# A minibinder against a peptidase C39 domain-containing protein

Our target was a peptidase C39 domain-containing protein from Actinomycetaceae.

Target sequence: MHRQATDTTCGIAAALQVASKHVPSVKKYADMNAAEAALQQERVHRIASRMGMPWPRSLGTSPWAMTSLLSRATGLKYRRYAWIPGIEDLALSALKRDEDVAFFTGGGTLKVKEPWCFADVIPRHVITASMRGDQIEIFEPAEGKYWTMEWSDFVARSRSRTRERAFGNWQRVLVAVIPEGM

Starting binder: DDPKDPNSFASFLALLRDDVSDPEAQLRQAPEQWREFEGMIRALLEEAVKEDGPSPGQERKGRRERRATLRAMGRPYLRFVARLEREVAALRAQ

Folding the sequences together gives this model.
Amino acid sequence: MHRQATDTTCGIAAALQVASKHVPSVKKYADMNAAEAALQQERVHRIASRMGMPWPRSLGTSPWAMTSLLSRATGLKYRRYAWIPGIEDLALSALKRDEDVAFFTGGGTLKVKEPWCFADVIPRHVITASMRGDQIEIFEPAEGKYWTMEWSDFVARSRSRTRERAFGNWQRVLVAVIPEGM
Amino acid sequence: DDPKDPNSFASFLALLRDDVSDPEAQLRQAPEQWREFEGMIRALLEEAVKEDGPSPGQERKGRRERRATLRAMGRPYLRFVARLEREVAALRAQ
């Protein structure tokens, strides 16, 4: 699966990973060379910047654009949520239905020691997750790699180097994009 | 790469374009959606403060950084909105 081609296309690479599982015209995307995949990421990103409220590409991909991209990729209706109490259960329910969930990650890096500043609650990166047996599988587009872990490890508040790598070197989930139940 | 071929990537791009708002619709939606985004960020900040039990100095620093970050994020957004306004004006002048 292709990694993000630029510093601002993590959400696009994440959405295309999901679409490659469900959309016939995207199934061959994984077989493209890096240059072709980067071109398609750029084409999708231009369209996504006009989905919902205005969102310059220099700010990456908005939660509204991710909602639209995933809804089109899956045929399901997605919604966005701040990662507050109760939303963990909603995300897990979708994963248990074998549905894809996207997460915006952010907060303290290895270089940032102050989890209290406003910068720590700004969404910085996008990952996707799906259920794999009793565990979740995460696609992390900065490296273009998959990670597998228990849900309890994913939502844990303690520091974890493995989870932080799966979050694209961020510490926290900040926003979730979750399909509605039936 | 033919958008009429259902197996081409261009057909997926065509599907996505159905969700693209025109510039006038984007400008109409922007204030409410920006308020939603700020509300999400505020909710996250409130949860972060509860979790780590801030010191008075950390609370003051956090408030100052919040204002600076909102201002910094707002500038690229405002420039993008201004660009859309110019696009709409140019279309109307034709």

Every structure and binding change here was predicted by computation rather than measured.

## p.Phe9Asp + p.Asp19Phe

We began in the binder's first helix. Phe9 sat among target Leu16, Val26, Tyr29, Met32, Gln40 and Val44, while binder Asp19 formed a salt bridge with target Arg72. With both mutations in place, the binder was predicted to fall far below the running best, our starting design. Neither new residue held a steady contact, and the pose changed. A charge probably suited that largely hydrophobic pocket poorly.

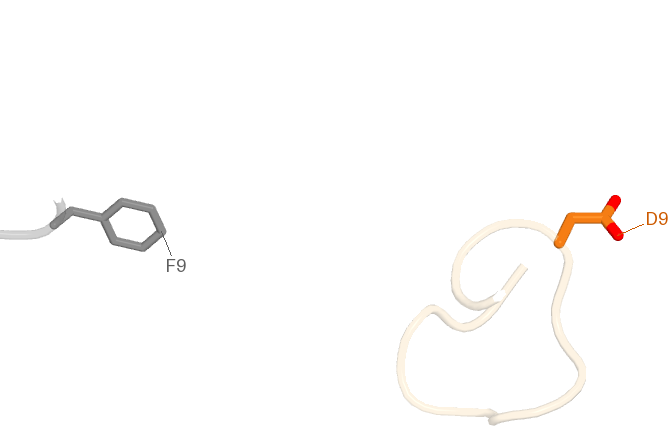
p.Phe9Asp, with the old binder overlaid on the new pose: old side chains are gray, new ones orange and target residues blue, though none was close enough to draw here. The close-ups each come from a single predicted structure, whose polar contacts are dashed; a bond that most other predictions lack is treated as absent in the text.

## p.Gln33Glu + p.Phe37Met + p.Thr69Phe

Binder Gln33 hydrogen-bonded to the target's Met53 backbone, Phe37 touched target Trp55 and Trp64, and Thr69 met target Phe118 and Ile122. The variant was predicted to engage the target about as strongly as the running best did. All three replacements kept those contacts, suggesting some tolerance.

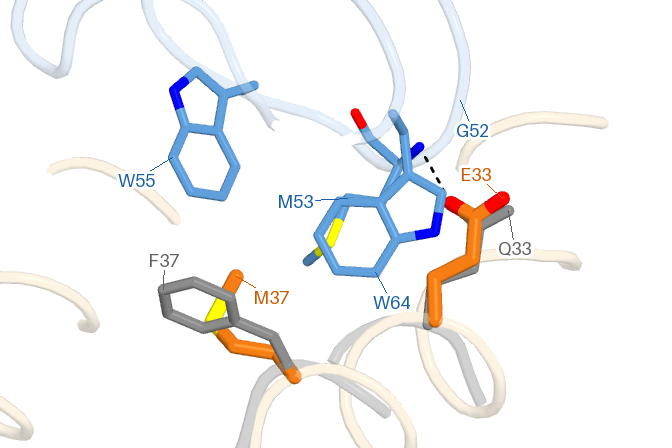
p.Gln33Glu + p.Phe37Met beside target Gly52, Met53, Trp55 and Trp64.

## p.Val20Ile + p.Thr69Trp

Here two binder residues grew: Val20, against target Arg50, and Thr69, against target Phe118 and Ile122. This variant was modelled as about equally effective. The isoleucine added target Ile47, while the tryptophan kept the same partners. Extra bulk apparently bought little.

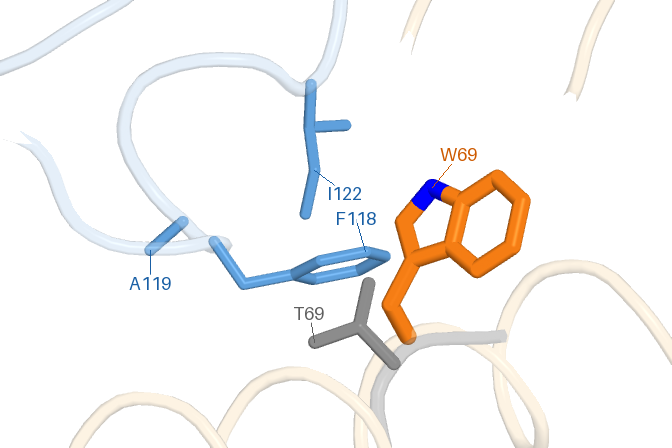
p.Thr69Trp beside target Phe118, Ala119 and Ile122.

## p.Asp18Glu + p.Phe37Leu

Binder Asp18 grazed target Arg72, and Phe37, in the second helix, lay against target Trp55 and Trp64. The variant behaved as an improved binder in the prediction and became the running best. The longer Glu18 formed a salt bridge with that arginine, while Leu37 retained both tryptophans. Leucine may have fitted them more comfortably, but neither mutation was tested alone.

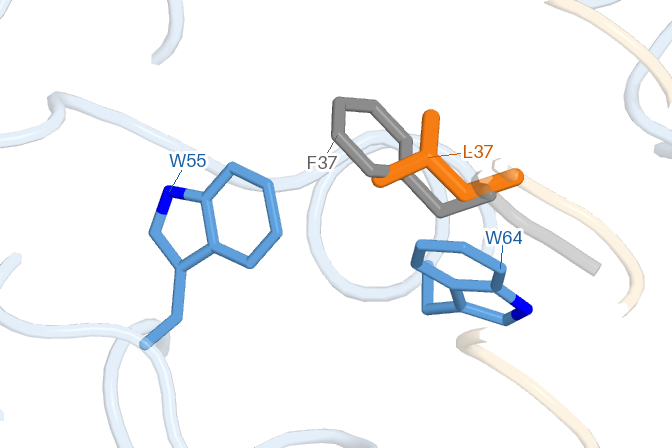
p.Phe37Leu beside target Trp55 and Trp64.

## p.Phe12Lys + p.Gln26Asp

Binder Phe12 covered target Ala19, Val23 and Val26, and Gln26 hydrogen-bonded to the target backbone at Ser49 and Gly52. With these mutations in place, the binder was predicted to underperform the running best badly. No reliable pose emerged, so new contacts were unknown. Plausibly, lysine disliked the greasy patch, or aspartate failed because it could not donate those hydrogen bonds.

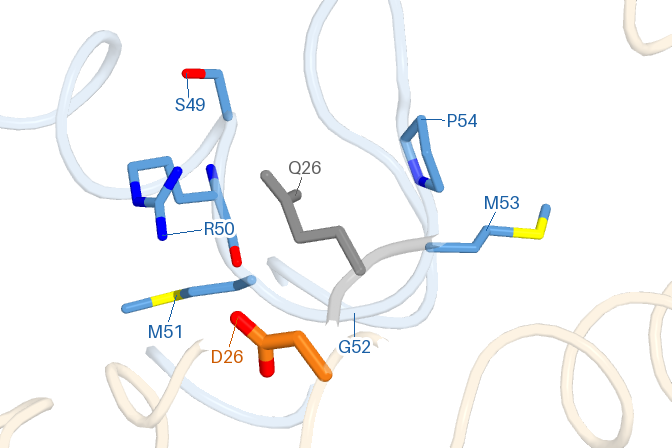
p.Gln26Asp with target Ser49 through Pro54.

## p.Ile41Phe + p.Phe80Trp

Binder Ile41 scarcely reached target Val121, while Phe80, in the third helix, rested on target Trp55 and Pro56. The variant was predicted to engage the target far more strongly than the running best did, and both mutations stayed. Phe41 now met target Phe118, and Trp80 covered target Gly52, Met53 and Pro54. Larger aromatic surfaces probably filled these sites better, though their shares remained unresolved.

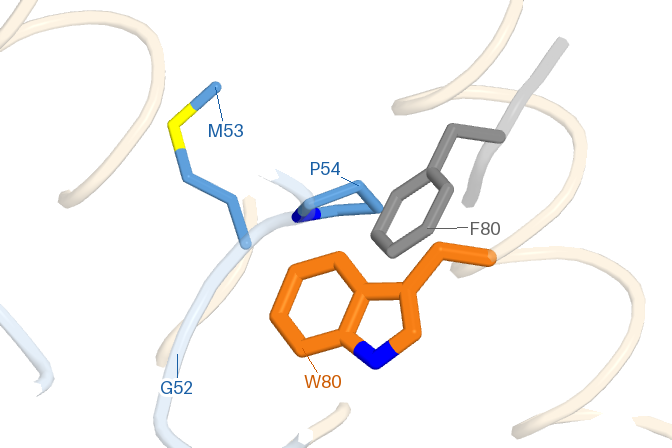
p.Phe80Trp beside target Gly52, Met53 and Pro54, with the old binder overlaid on the new pose.

## p.Phe9Leu + p.Gln26Thr + p.Leu44Tyr

Binder Phe9 occupied its pocket, Gln26 bonded to the target's Arg50 backbone, and Leu44 touched target Ala82, Val121 and Leu174. As a variant of the running best, this was a much weaker predicted binder. The pose shifted: Leu9 lost target Leu16, Tyr29 and Val44, Thr26 lacked the backbone bond, and Tyr44 kept only target Leu174. An underfilled pocket was one likely cause.

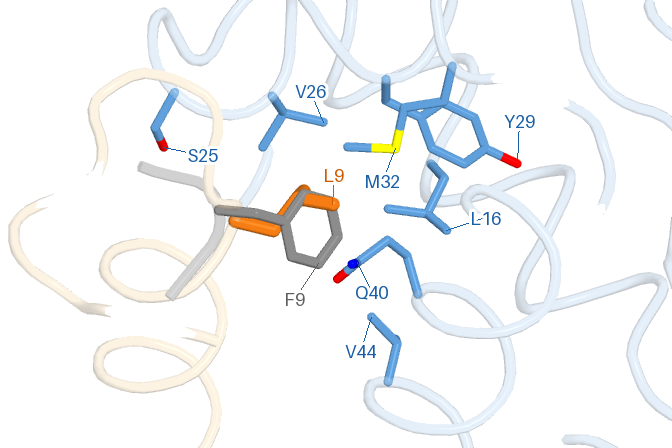
p.Phe9Leu among target residues including Leu16, Val26, Tyr29 and Val44.

## p.Leu13Ile + p.Met73Ile + p.Tyr77Asp

Binder Leu13 touched target Arg43, Val44 and Ile47. In the third helix, Met73 met target Trp55 and Pro56, and Tyr77 met target Met53. The variant behaved as a compromised binder in the model. Ile13 kept its partners, but Ile73 switched to target Phe118 and Asp77 made no lasting contact. Losing nonpolar cover along the target's loop probably hurt.

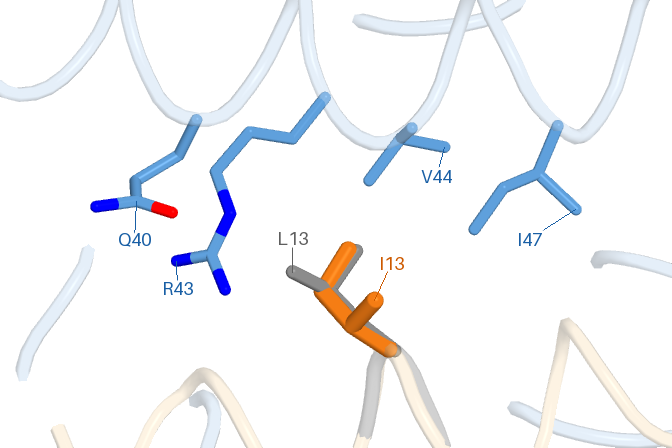
p.Leu13Ile beside target Gln40, Arg43, Val44 and Ile47.

## p.Gln33Glu + p.Pro54Leu + p.Arg66Met

Binder Gln33 bonded to the target's Met53 backbone, and Arg66 leaned on target Phe118. The binder's own Pro54, in a loop, had no steady partner. With these mutations in place, the binder was predicted to outperform the running best, and replaced it. Glu33 and Met66 preserved their contacts, while Leu54 reached target Trp116. A more hydrophobic surface facing the target's aromatic loop may have helped, though no mutation was isolated.

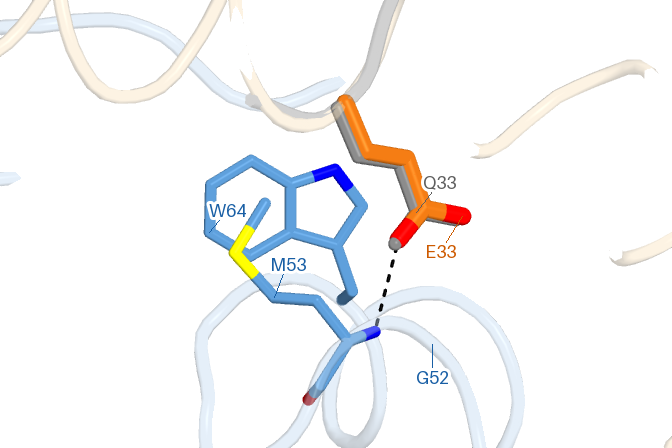
p.Gln33Glu beside target Gly52, Met53 and Trp64.

## p.Leu16Ile + p.Glu18Lys + p.Leu54Glu

Binder Leu16 nestled among target residues including Ile47, Met51 and Leu69, Glu18 paired with target Arg72, and Leu54 touched target Trp116. The variant was predicted to engage about as strongly as the running best did. Ile16 kept its partners, but Lys18 lost the salt bridge and Glu54 left the tryptophan. Neither contact therefore seemed essential.

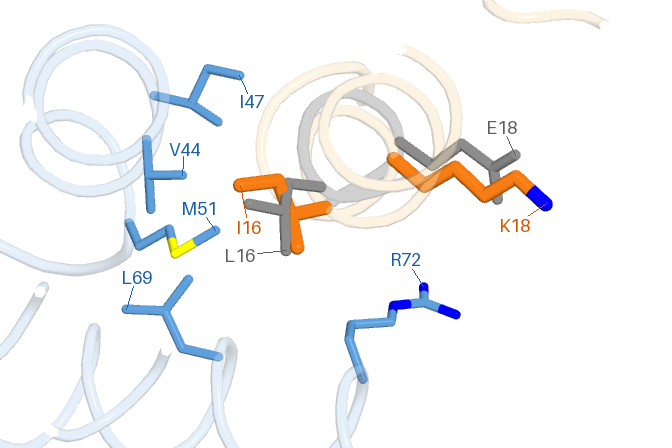
p.Leu16Ile + p.Glu18Lys beside target Val44, Ile47, Met51, Leu69 and Arg72.

## p.Phe41Trp + p.Pro76Ala

Binder Phe41 lay against target Phe118, and Pro76 against target Pro54. This variant was modelled as roughly equal to the running best. Trp41 kept the aromatic contact and hydrogen-bonded to the target's Val121 backbone, while Ala76 only brushed its partner. Gain and loss may have cancelled.

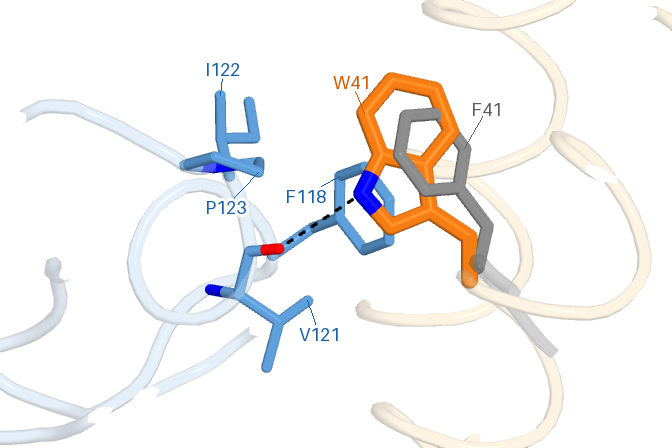
p.Phe41Trp beside target Phe118, Val121, Ile122 and Pro123.

## p.Leu13Val + p.Glu18Asp + p.Leu44Gln

Binder Leu13 covered target Arg43, Val44 and Ile47, Glu18 bridged to target Arg72, and Leu44 met target Ala82, Val121 and Leu174. The variant behaved as a binder about equivalent to the running best in the prediction. Both shortened side chains nearly lost contact, but Gln44 hydrogen-bonded to the target's Leu174 backbone, perhaps compensating.

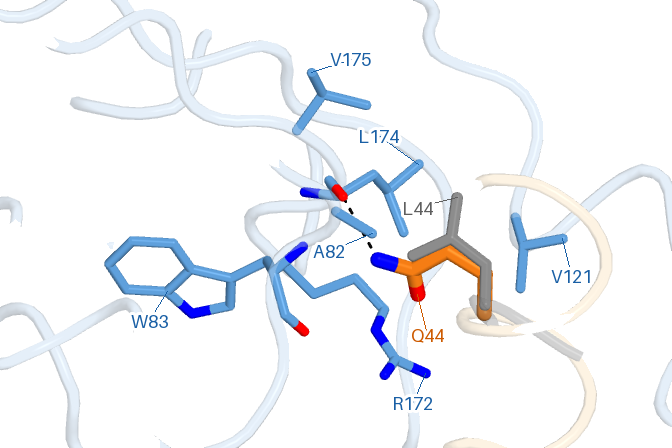
p.Leu44Gln among target residues including Ala82, Val121 and Leu174.

## p.Val20Ile + p.Thr69Phe

By this round, binder Val20 touched target Arg50 and Met51, and Thr69 touched target Phe118. With both enlarged, the binder roughly matched the running best in predicted binding. Ile20 added target Ile47 and Phe69 added target Ile122, so contacts alone did not explain the result.

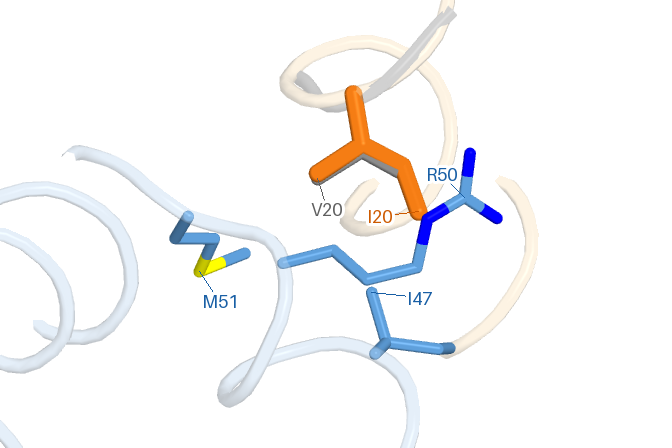
p.Val20Ile beside target Ile47, Arg50 and Met51.

## p.Asn7Glu + p.Glu33Asp + p.Asp52Phe

Binder Asn7 skimmed target Pro24 and Ser25, Glu33 bonded to the target's Met53 backbone, and Asp52 paired with target Arg172. The variant was expected to engage about as strongly as the running best did. Glu7 stayed peripheral, Asp33 hydrogen-bonded to target Trp64 instead, and Phe52 lay against target Trp116 and Arg172. These looked like even trades.

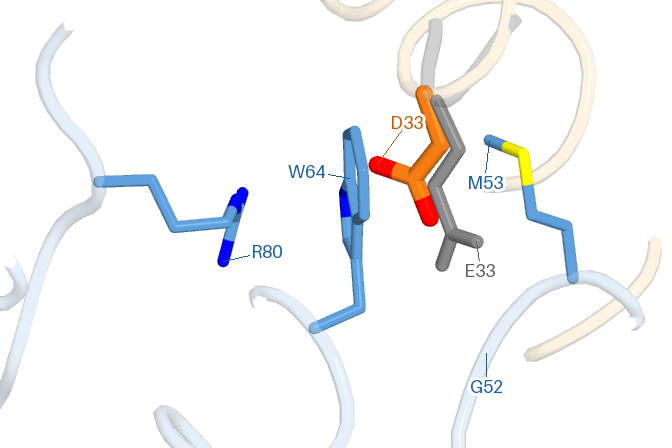
p.Glu33Asp beside target Gly52, Met53, Trp64 and Arg80.

## p.Ala43Met + p.Asp52Val

Binder Ala43 hardly reached target Ala82 and Ile84, while Asp52 bridged to target Arg172. This variant was computed to be about as effective as the running best. Met43 settled against both neighbours, and Val52 exchanged the bridge for target Trp116. Nonpolar contact may have offset the lost charge pair.

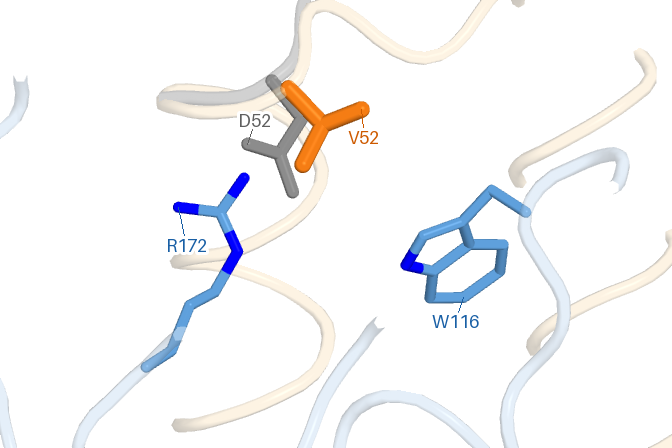
p.Asp52Val beside target Trp116 and Arg172.

## p.Glu36Gln + p.Gln58Val

Binder Glu36 touched target Trp64 and paired with target Arg80, while Gln58 grazed target Trp116. In the model, the variant behaved much like the running best. Gln36 hydrogen-bonded to both partners, and Val58 made fuller contact with its tryptophan. A neutral amide apparently could stand in for the acid.

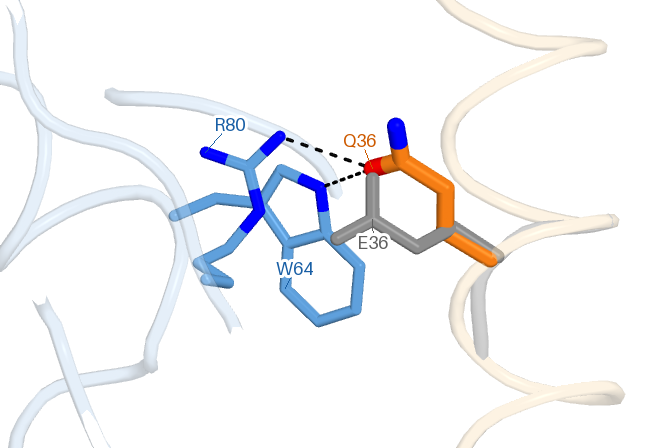
p.Glu36Gln beside target Trp64 and Arg80.

## p.Glu47Ala + p.Thr69Ile

Binder Glu47 rested on target Pro85, and Thr69 on target Phe118. With these mutations in place, the binder was predicted to roughly match the running best. Ala47 merely brushed target Ile84, while Ile69 added target Ile122. Neither position seemed demanding.

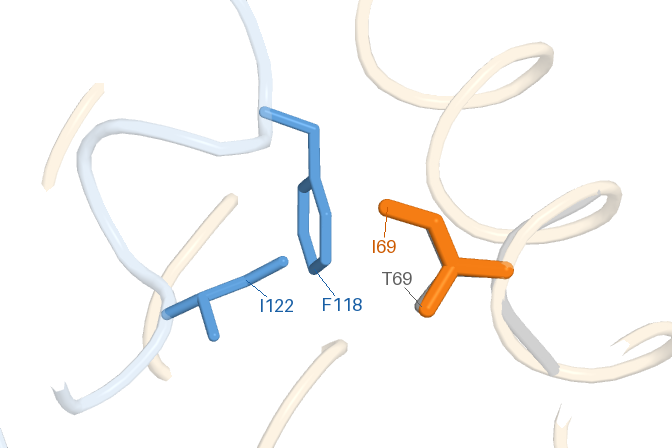
p.Thr69Ile beside target Phe118 and Ile122.

## p.Gln26Met + p.Asp52Leu

Binder Gln26 bonded to the target's Arg50 backbone, and Asp52 paired with target Arg172. The variant was predicted to engage about as strongly as the running best did. Both replacements made only glancing contacts, suggesting that those polar links were dispensable.

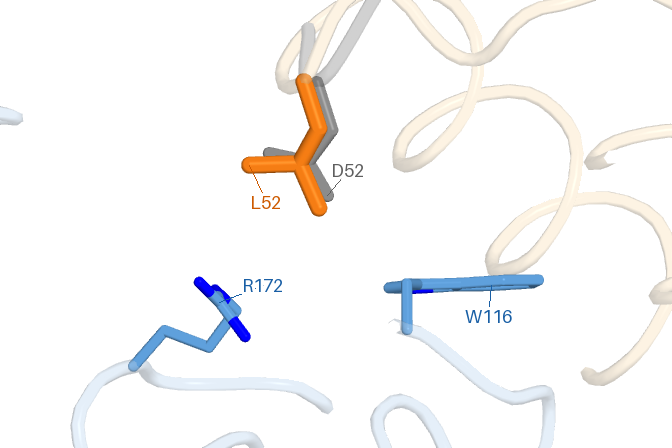
p.Asp52Leu beside target Trp116 and Arg172.

## p.Asp18Glu + p.Gln33Glu + p.Phe37Leu + p.Ile41Phe + p.Pro54Leu + p.Arg66Met + p.Phe80Trp

The overall best carried these mutations, with a confidently modelled interface and far better predicted binding than the start.

Final binder: DDPKDPNSFASFLALLREDVSDPEAQLRQAPEEWRELEGMFRALLEEAVKEDGLSPGQERKGRREMRATLRAMGRPYLRWVARLEREVAALRAQ

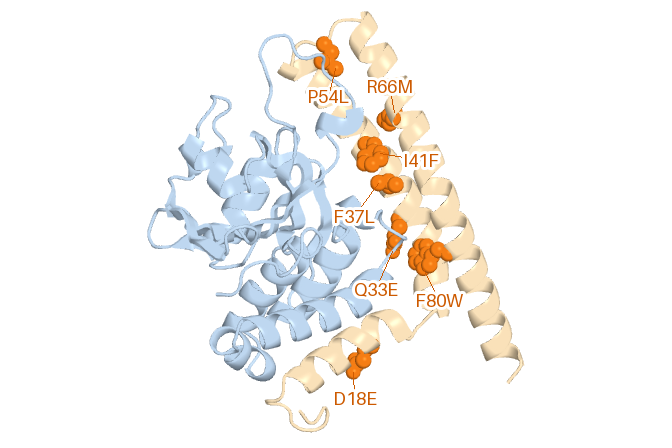
The final complex, with the target pale blue, the binder pale orange and side chains changed from the start as orange spheres.

So what did the predictions favor? In the binder's first helix, they favored aromatic Phe9 and Phe12 in hydrophobic sites, with an aliphatic residue at 16. Every large loss changed one of those phenylalanines, although always alongside other mutations.

Further along, they favored Leu37 against the target's tryptophans, an aromatic at 41 against target Phe118, and Met73, Tyr77 and Trp80 covering the target loop from Gly52 to Pro56. Binder positions 33 and 36 accepted alternative hydrogen-bonding side chains, while 18, 52 and 69 tolerated varied chemistry.

The predictions argued against shrinking or charging the first helix's aromatic anchors, or uncovering that target loop. Well-fitted hydrophobic surface appeared to matter more than any salt bridge tested.